# Mutating a minibinder against a DUF3368 protein

The target is a DUF3368 domain-containing protein from a Bacillota bacterium.

Target sequence: MTDRLANHYFDADILLNFFRIHQEKIIIGLINNRFITEQVYKEFLSLCKYRMGAEVGNRLTFLVEDGRYKLVNKNNFSISEYLYYQSLLDPQIGRKAIGKGEASIITMVKFRKGIIVSSNFADVADYAQQLGLAHIGTIDILKMAFQKGLITSEQALRIHSMMIKIGAKLPPLIL

Starting minibinder: MSEKERELLRLLKRYAELYPPEAYDPGGFERFQDFLDRNGYDLKNLTDAEKSRVARAFYEDQRR

This is the structural model for those sequences.
Amino acid sequence: MTDRLANHYFDADILLNFFRIHQEKIIIGLINNRFITEQVYKEFLSLCKYRMGAEVGNRLTFLVEDGRYKLVNKNNFSISEYLYYQSLLDPQIGRKAIGKGEASIITMVKFRKGIIVSSNFADVADYAQQLGLAHIGTIDILKMAFQKGLITSEQALRIHSMMIKIGAKLPPLIL
Amino acid sequence: MSEKERELLRLLKRYAELYPPEAYDPGGFERFQDFLDRNGYDLKNLTDAEKSRVARAFYEDQRR
Repeated sequence: MTDRLANHYFDADILLNFFRIHQEKIIIGLINNRFITEQVYKEFLSLCKYRMGAEVGNRLTFLVEDGRYKLVNKNNFSISEYLYYQSLLDPQIGRKAIGKGEASIITMVKFRKGIIVSSNFADVADYAQQLGLAHIGTIDILKMAFQKGLITSEQALRIHSMMIKIGAKLPPLIL
Repeated sequence: MSEKERELLRLLKRYAELYPPEAYDPGGFERFQDFLDRNGYDLKNLTDAEKSRVARAFYEDQRR
């Protein structure tokens, strides 16, 4: 399914799916090299603050401070990465608009290799297809957790249902 | 994006045109910003010639 040793760059939506139902430990158990960009981190905290309260955001902050997620600061970009990142935000070419979080993840995987982890990939699909970028989503993580014995099939189905109940738009989980 | 950020981006694009950057150079953006700050450059209304001089100065600074 995925090379757990590869760099994985998480979008805010995938993190929300797991954090909102207190299942973020599944990600820790499956994926070794976990990265978030500062843009995604800020987006996640903002969504938590305005939609569900600070507690969810504080849990990610604790994990980042504990080194469980590696934070990529925008200042760590190469000049080439920064210029590319800005070109993805530029609306003047008639391209589909994407947000700072999405642009940062595409940039990181384009230049540093790795895997995009996102539950809603539609906004970045054209760029990902053009660049041949690897991508996994919520369903892939649940299948991997089941295959590795971290959760039972019953647990995976229950988790999937809980995510849908709180508003995640997910395809059927077929184990 | 602020006007300061737009001027920074224009200068950075000029630099990259004159001195194509290495494919893998983490932190290059921070070093560019630090160089500008350290040398007190005012980015407002730079001419193309002025942008080229700043770009050259940064290029030479990075080679020391």

All structures and binding effects here are computed predictions, which only experiments could confirm.

## Variant 1

Mutating the binder's Pro26 to Ser, Gly28 to Thr and Gln33 to Asn was strongly disfavored by the calculation relative to the template (the best design so far, here the starting one). No reliable complex emerged.

In the template, Gly28 in helix 2 hydrogen-bonded backbone to backbone with target Phe77, Gln33 hydrogen-bonded to target Asn75, and Pro26 in the preceding loop only grazed the surface. A branched threonine may have crowded the backbone pairing, but the mutations cannot be judged separately.

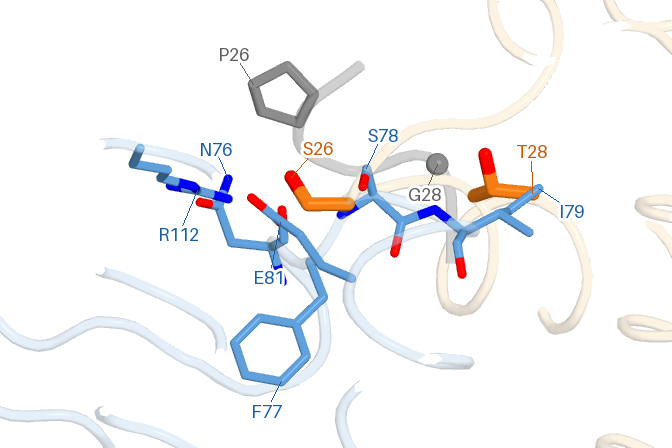
Pro26 to Ser and Gly28 to Thr, laid onto the template's pose near target Asn76, Phe77 and Ser78, with old side chains gray, new ones orange and target residues blue. Here and below, any dashes link polar atoms that lie close in one sampled model; the text counts only contacts that most of the models share.

## Variant 2

Leu12 to Tyr, in binder helix 1, was heavily disfavored. The leucine had nestled against target Ile79, Tyr82 and Leu83, a largely hydrophobic patch, whereas the variant could not be placed with confidence. A larger, rigid ring with a polar tip probably fitted that space poorly.

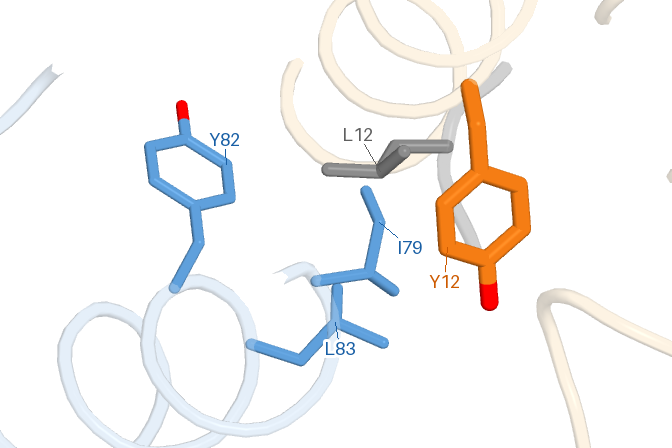
Leu12 to Tyr beside target Ile79, Tyr82 and Leu83.

## Variant 3

Glu30 to Asp, in helix 2, was disfavored by the calculation. Both side chains rested against target Asn75, so the contacts do not explain the difference. Aspartate keeps the charge but is shorter and less suited to helices, either of which could have mattered.

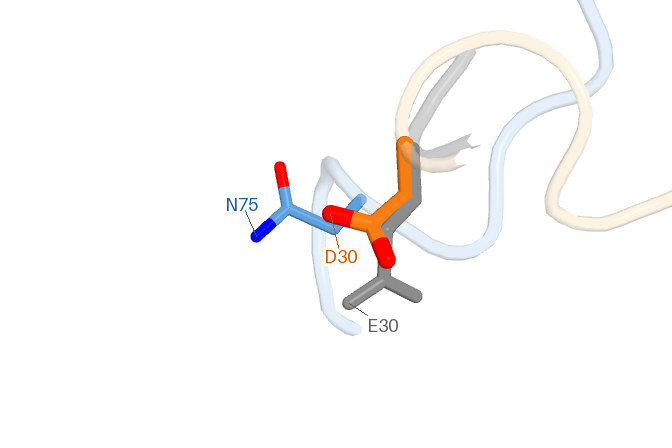
Glu30 to Asp beside target Asn75.

## Variant 4

Pro26 to Ser, Gly27 to Leu and Phe29 to Gln were together strongly disfavored, leaving the binding mode uncertain. The backbone of loop residue Gly27 had hydrogen-bonded to target Asn76 and Phe77. Phe29 had also bonded to that Phe77 backbone while leaning its ring on target Tyr82. Leucine cannot adopt all of glycine's conformations, and glutamine offers little hydrophobic surface, so either could have been costly.

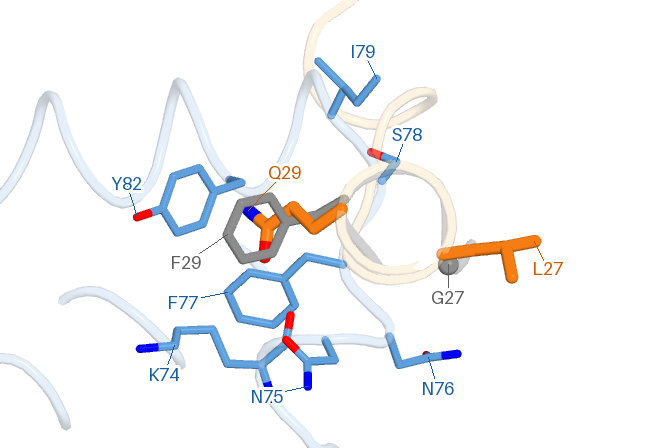
Phe29 to Gln and Gly27 to Leu, laid onto the template's pose near target Asn76, Phe77 and Tyr82.

## Variant 5

With Tyr15 to Asn alone, the calculation strongly disfavored the design. This helix 1 tyrosine had lain against target Ile79, and without it no dependable complex was predicted. A short, polar asparagine presumably could not cover the isoleucine as the ring had.

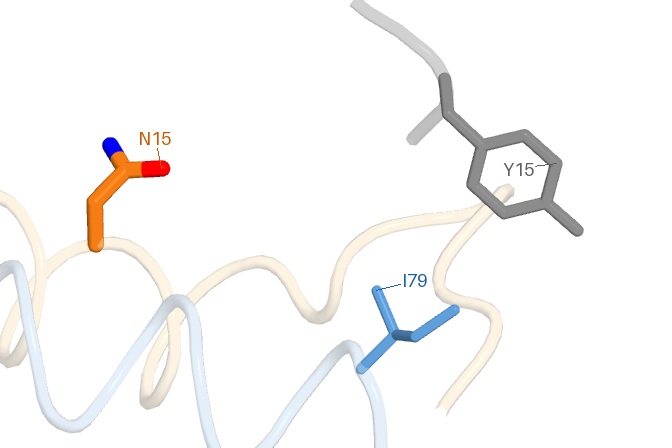
Tyr15 to Asn, laid onto the template's pose beside target Ile79.

## Variant 6

Leu12 to Ala was also heavily disfavored, with no trustworthy placement. Alanine suits a helix, but its methyl group would hardly span target Ile79, Tyr82 and Leu83. Together with the tyrosine result, this suggests that the patch needs a hydrophobic side chain of about leucine's size.

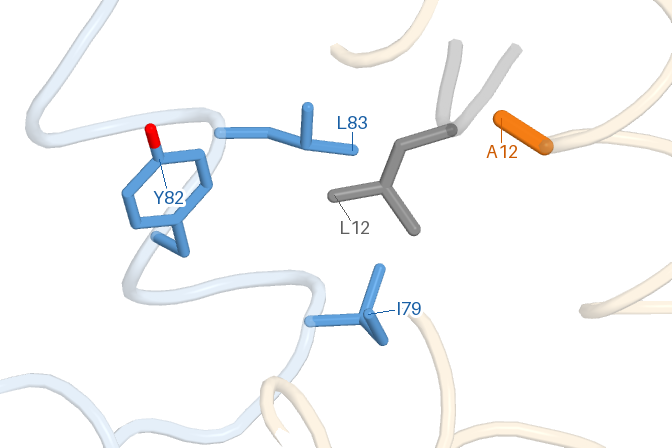
Leu12 to Ala beside target Ile79, Tyr82 and Leu83.

## Variant 7

The combination of Tyr24 to Arg, Phe29 to His and Glu30 to Ala was strongly disfavored, and its position on the target was unresolved. Tyr24, in the loop, had no consistent contact to lose. Histidine would put a more polar ring against target Tyr82, and alanine would remove most of the side chain that met target Asn75, but neither effect was isolated.

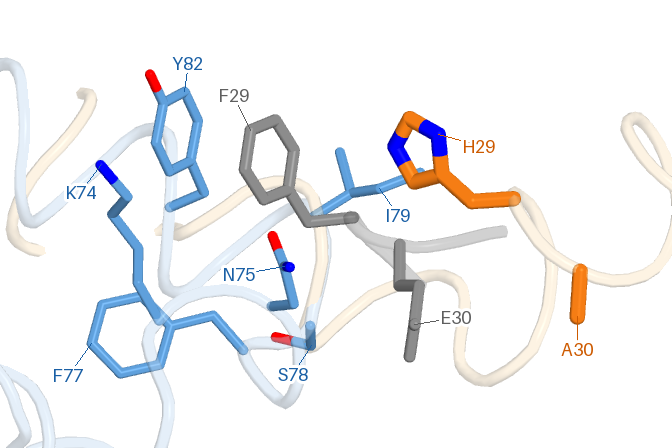
Phe29 to His and Glu30 to Ala, laid onto the template's pose near target Asn75 and Tyr82.

## Variant 8

Asp25 to Ser, Glu30 to Asp and Tyr59 to Arg were disfavored by a wide margin, yielding no convincing complex. Asp25 had only brushed target Phe77 and Ser78, and Tyr59 in helix 3 had no regular partner on the target. Asp30 alone had been less damaging, so the other mutations probably added to the cost, perhaps through the binder's own fold.

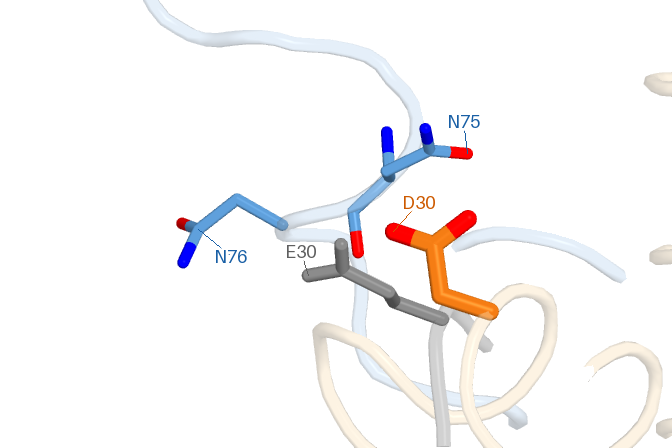
Glu30 to Asp, laid onto the template's pose near target Asn75 and Asn76.

## Variant 9

The calculation strongly disfavored Glu30 to Val. Valine still sat against target Asn75, so lost contact was not the explanation. It branches close to the backbone, which tends to destabilize helices, and its side chain offers an asparagine no hydrogen-bonding partner.

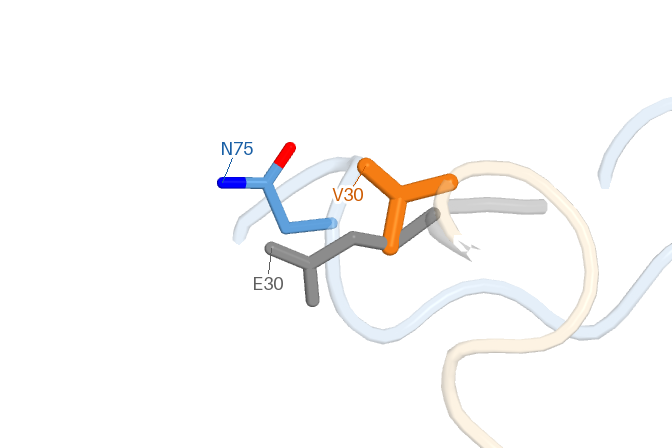
Glu30 to Val beside target Asn75.

## Variant 10

Leu12 to Asn, Ala23 to Val and Phe58 to Met proved heavily disfavored, and no clear binding mode remained. Leu12 and Phe58, the latter in helix 3, had both pressed on target Ile79, while Ala23 in the loop had made no lasting contact. Given the earlier results at position 12, a polar amide on the hydrophobic patch is a likely, though unproven, cause.

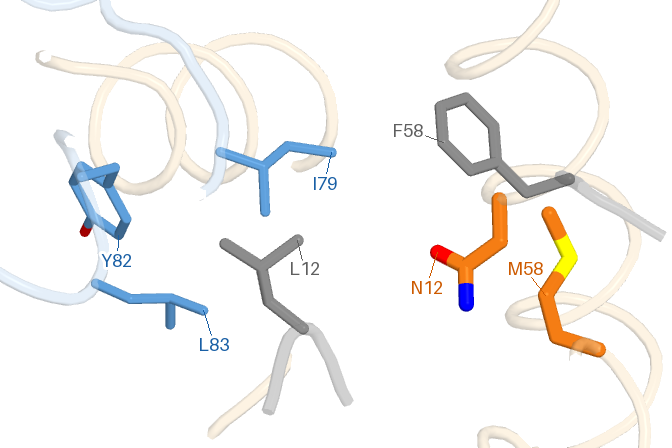
Leu12 to Asn and Phe58 to Met, laid onto the template's pose near target Ile79, Tyr82 and Leu83.

## Variant 11

Leu12 to Asp, Gly28 to Ser and Glu30 to Asp were strongly disfavored as a set, with no credible docking. Asp12 would bring a charge against target Ile79 and Leu83, where shedding its water would be expensive. Ser28 might also have disturbed the backbone bond to target Phe77, and Asp30 had already been unfavorable alone.

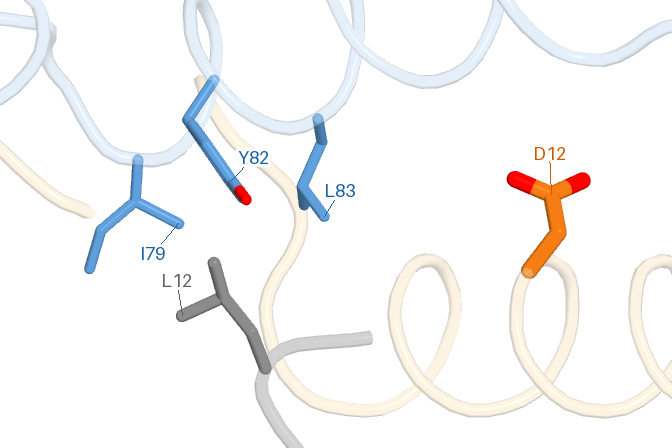
Leu12 to Asp, laid onto the template's pose near target Ile79, Tyr82 and Leu83.

## Variant 12

Changing Ala16 to Tyr, Ala23 to Thr and Pro26 to Asn was sharply disfavored, and the complex became uncertain. Ala16 in helix 1 had just reached target Leu83, Pro26 had skimmed target Asn76, Phe77, Ser78 and Arg112, and Ala23 had no firm contact. Such marginal contacts explain little, although a bulky tyrosine or a loosened loop could have upset the fit.

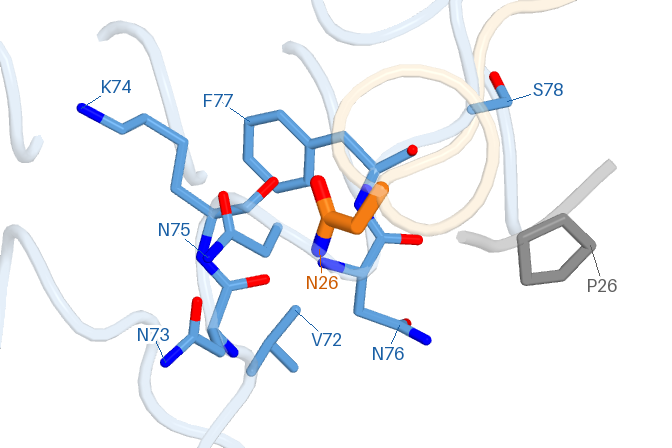
Pro26 to Asn, laid onto the template's pose beside target Val72 through Ser78.

## Variant 13

Leu9 to Met, Ala16 to Ser and Phe32 to Trp were strongly disfavored by the calculation, which found no reliable arrangement. Leu9 in helix 1 had rested on target Gln86, while Ala16 and Phe32 had lightly met target Leu83 and Ile79, respectively. Tryptophan may have crowded helix 2, but the contacts single out no culprit.

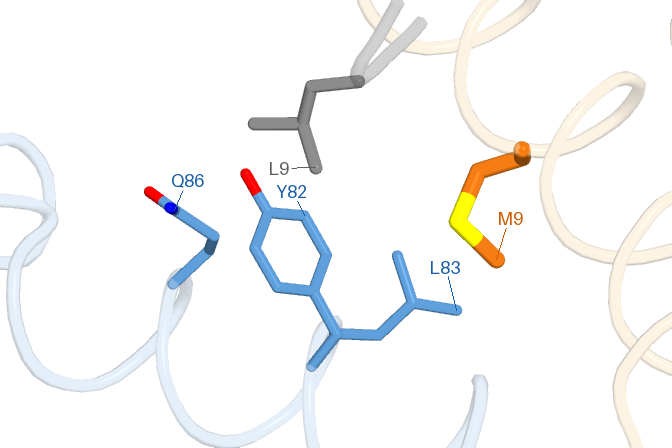
Leu9 to Met, laid onto the template's pose near target Tyr82, Leu83 and Gln86.

## Variant 14

A variant carrying Tyr15 to Phe, Asp25 to Ser and Gly28 to Ile was heavily disfavored and could not be positioned reliably. Phenylalanine preserves the ring that met target Ile79, and Asp25 had been peripheral. Suspicion therefore falls on the bulky isoleucine, placed where the binder's backbone had approached target Phe77, though it was not tested alone.

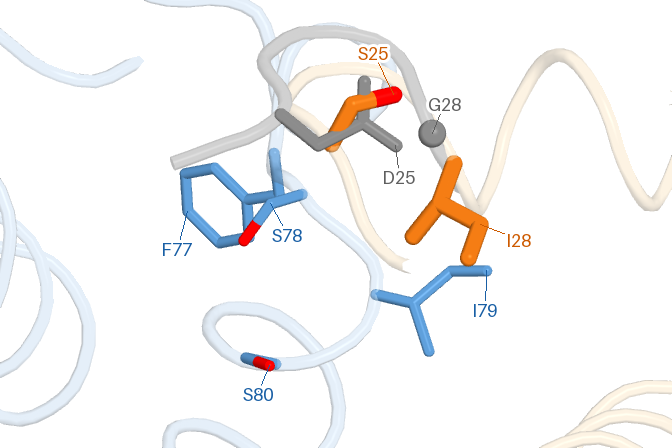
Gly28 to Ile and Asp25 to Ser, laid onto the template's pose beside target Phe77 through Ser80.

## Variant 15

Ala23 to Pro was favored by the calculation, and this variant became the template. Alanine had made no persistent contact, whereas proline lightly touched target Ser78, Ser80 and Phe111. Those contacts were modest, so the gain may also have come from stiffening the loop in a suitable shape. Valine and threonine, tried here only in combinations, would not restrain the backbone in the same way.

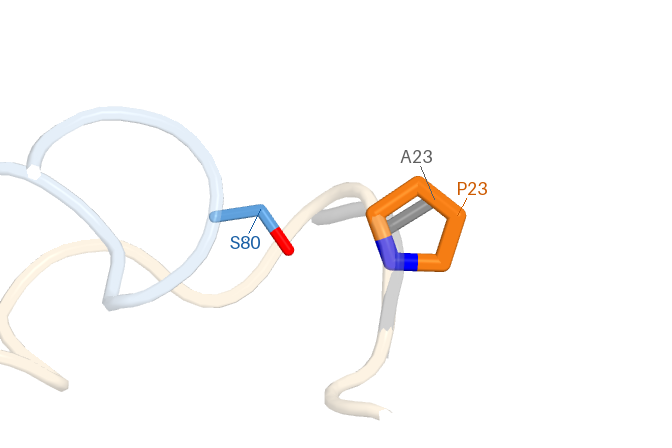
Ala23 to Pro beside target Ser80.

## Variant 16

Phe29 to Leu, Glu30 to Gln and Thr47 to Ser were together favored over the Pro23 template, and all were carried forward. Leu29 retained both the backbone bond to target Phe77 and the contact with target Tyr82, so a ring was not required there. Gln30 stayed against target Asn75 and gained hydrogen bonds to it, including a backbone-to-backbone one. Loop position 47 had no sustained contact before or after, and binder Phe58 eased away from target Ile79.

The new bonds are a plausible source of the gain, since glutamine keeps glutamate's length and its amide can both donate and accept. No variant isolated that mutation, however.

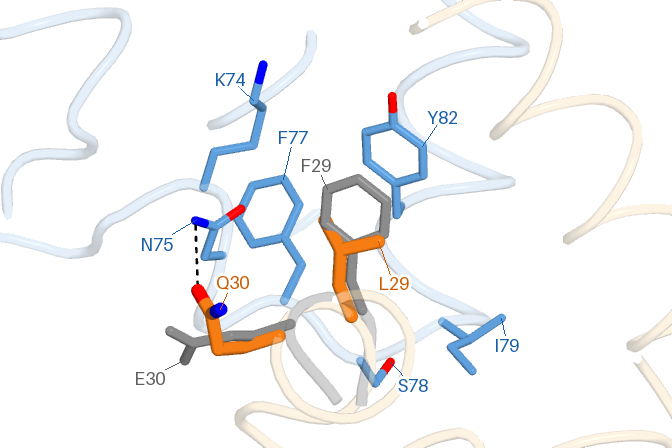
Phe29 to Leu and Glu30 to Gln near target Asn75, Phe77 and Tyr82.

## Variant 17

Tyr24 to Pro was strongly disfavored against the new template, leaving no well-defined complex. By this stage Tyr24 lay against target Arg112, a pairing that suits an aromatic ring and a flat, positively charged group. Proline removed that ring and may also have distorted the loop directly after Pro23.

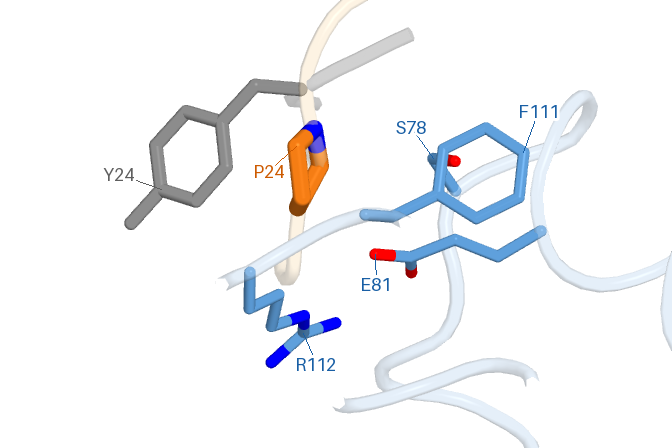
Tyr24 to Pro, laid onto the template's pose near target Phe111 and Arg112.

## Variant 18

The calculation heavily disfavored Lys13 to Glu, Pro26 to Gly and Gly28 to Ala, and gave no secure placement. Lys13 in helix 1 had only grazed target Leu83, but Pro26 now rested on target Arg112, and Gly28 still paired with target Phe77. Gly26 may have slackened the loop, or even alanine's methyl may have crowded position 28.

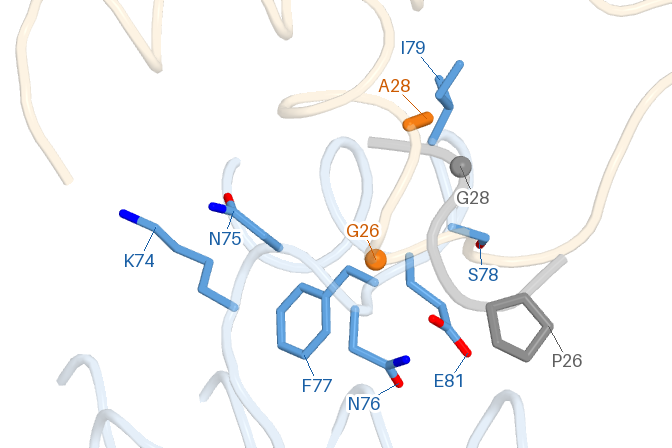
Gly28 to Ala and Pro26 to Gly, laid onto the template's pose near target Asn76, Phe77 and Ser78.

## Variant 19

Leu29 to Met, Gln30 to Met and Phe58 to Tyr were strongly disfavored, again without a dependable complex. Met30 lacks the amide that suited target Asn75, Met29 would be more flexible than leucine against target Tyr82, and Tyr58 adds a hydroxyl to a ring that had only brushed target Ile79. Their separate effects remain unknown.

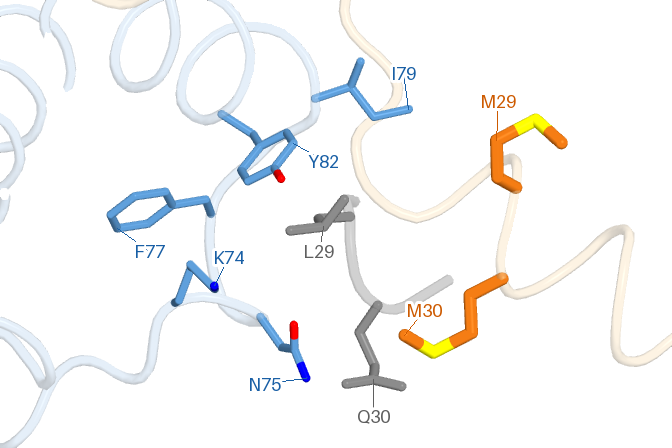
Leu29 to Met and Gln30 to Met, laid onto the template's pose near target Asn75 and Tyr82.

## The final design

Variant 16 was the best overall, carrying Ala23 to Pro, Phe29 to Leu, Glu30 to Gln and Thr47 to Ser. The calculation strongly favored it over the starting design and modelled its interface with confidence.

Final sequence: MSEKERELLRLLKRYAELYPPEPYDPGGLQRFQDFLDRNGYDLKNLSDAEKSRVARAFYEDQRR

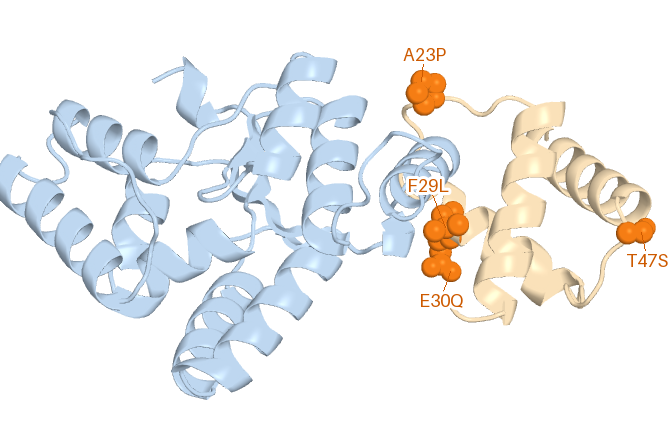
The final complex, with the target pale blue, the binder pale orange and side chains that differ from the start as orange spheres.

## What this target wants from a binder

The predictions favor hydrophobic cover for target Ile79 and Tyr82. In the final model, binder Leu12, Tyr15, Pro21 and Phe32 surrounded the isoleucine, Leu12 and Leu29 met the tyrosine, and Leu9 rested on nearby target Gln86. Keep leucine at position 12, a ring at 15 and a hydrophobic side chain at 29.

They also favor close backbone pairing, with binder Gly27 bonded to target Asn76, Gly28 and Leu29 to target Phe77, and Gln30 to target Asn75. Position 30 appears to suit a long, polar, helix-friendly side chain. Both glycines are best retained, although they were only replaced alongside other mutations.

In the binder's loop, the predictions favor Pro23, which in the final model lay against target Phe111 and formed a backbone hydrogen bond to target Ser78, with Tyr24 and Pro26 against target Arg112. The clearest things to avoid are alanine or tyrosine at 12, asparagine at 15, proline at 24, and aspartate or valine at 30.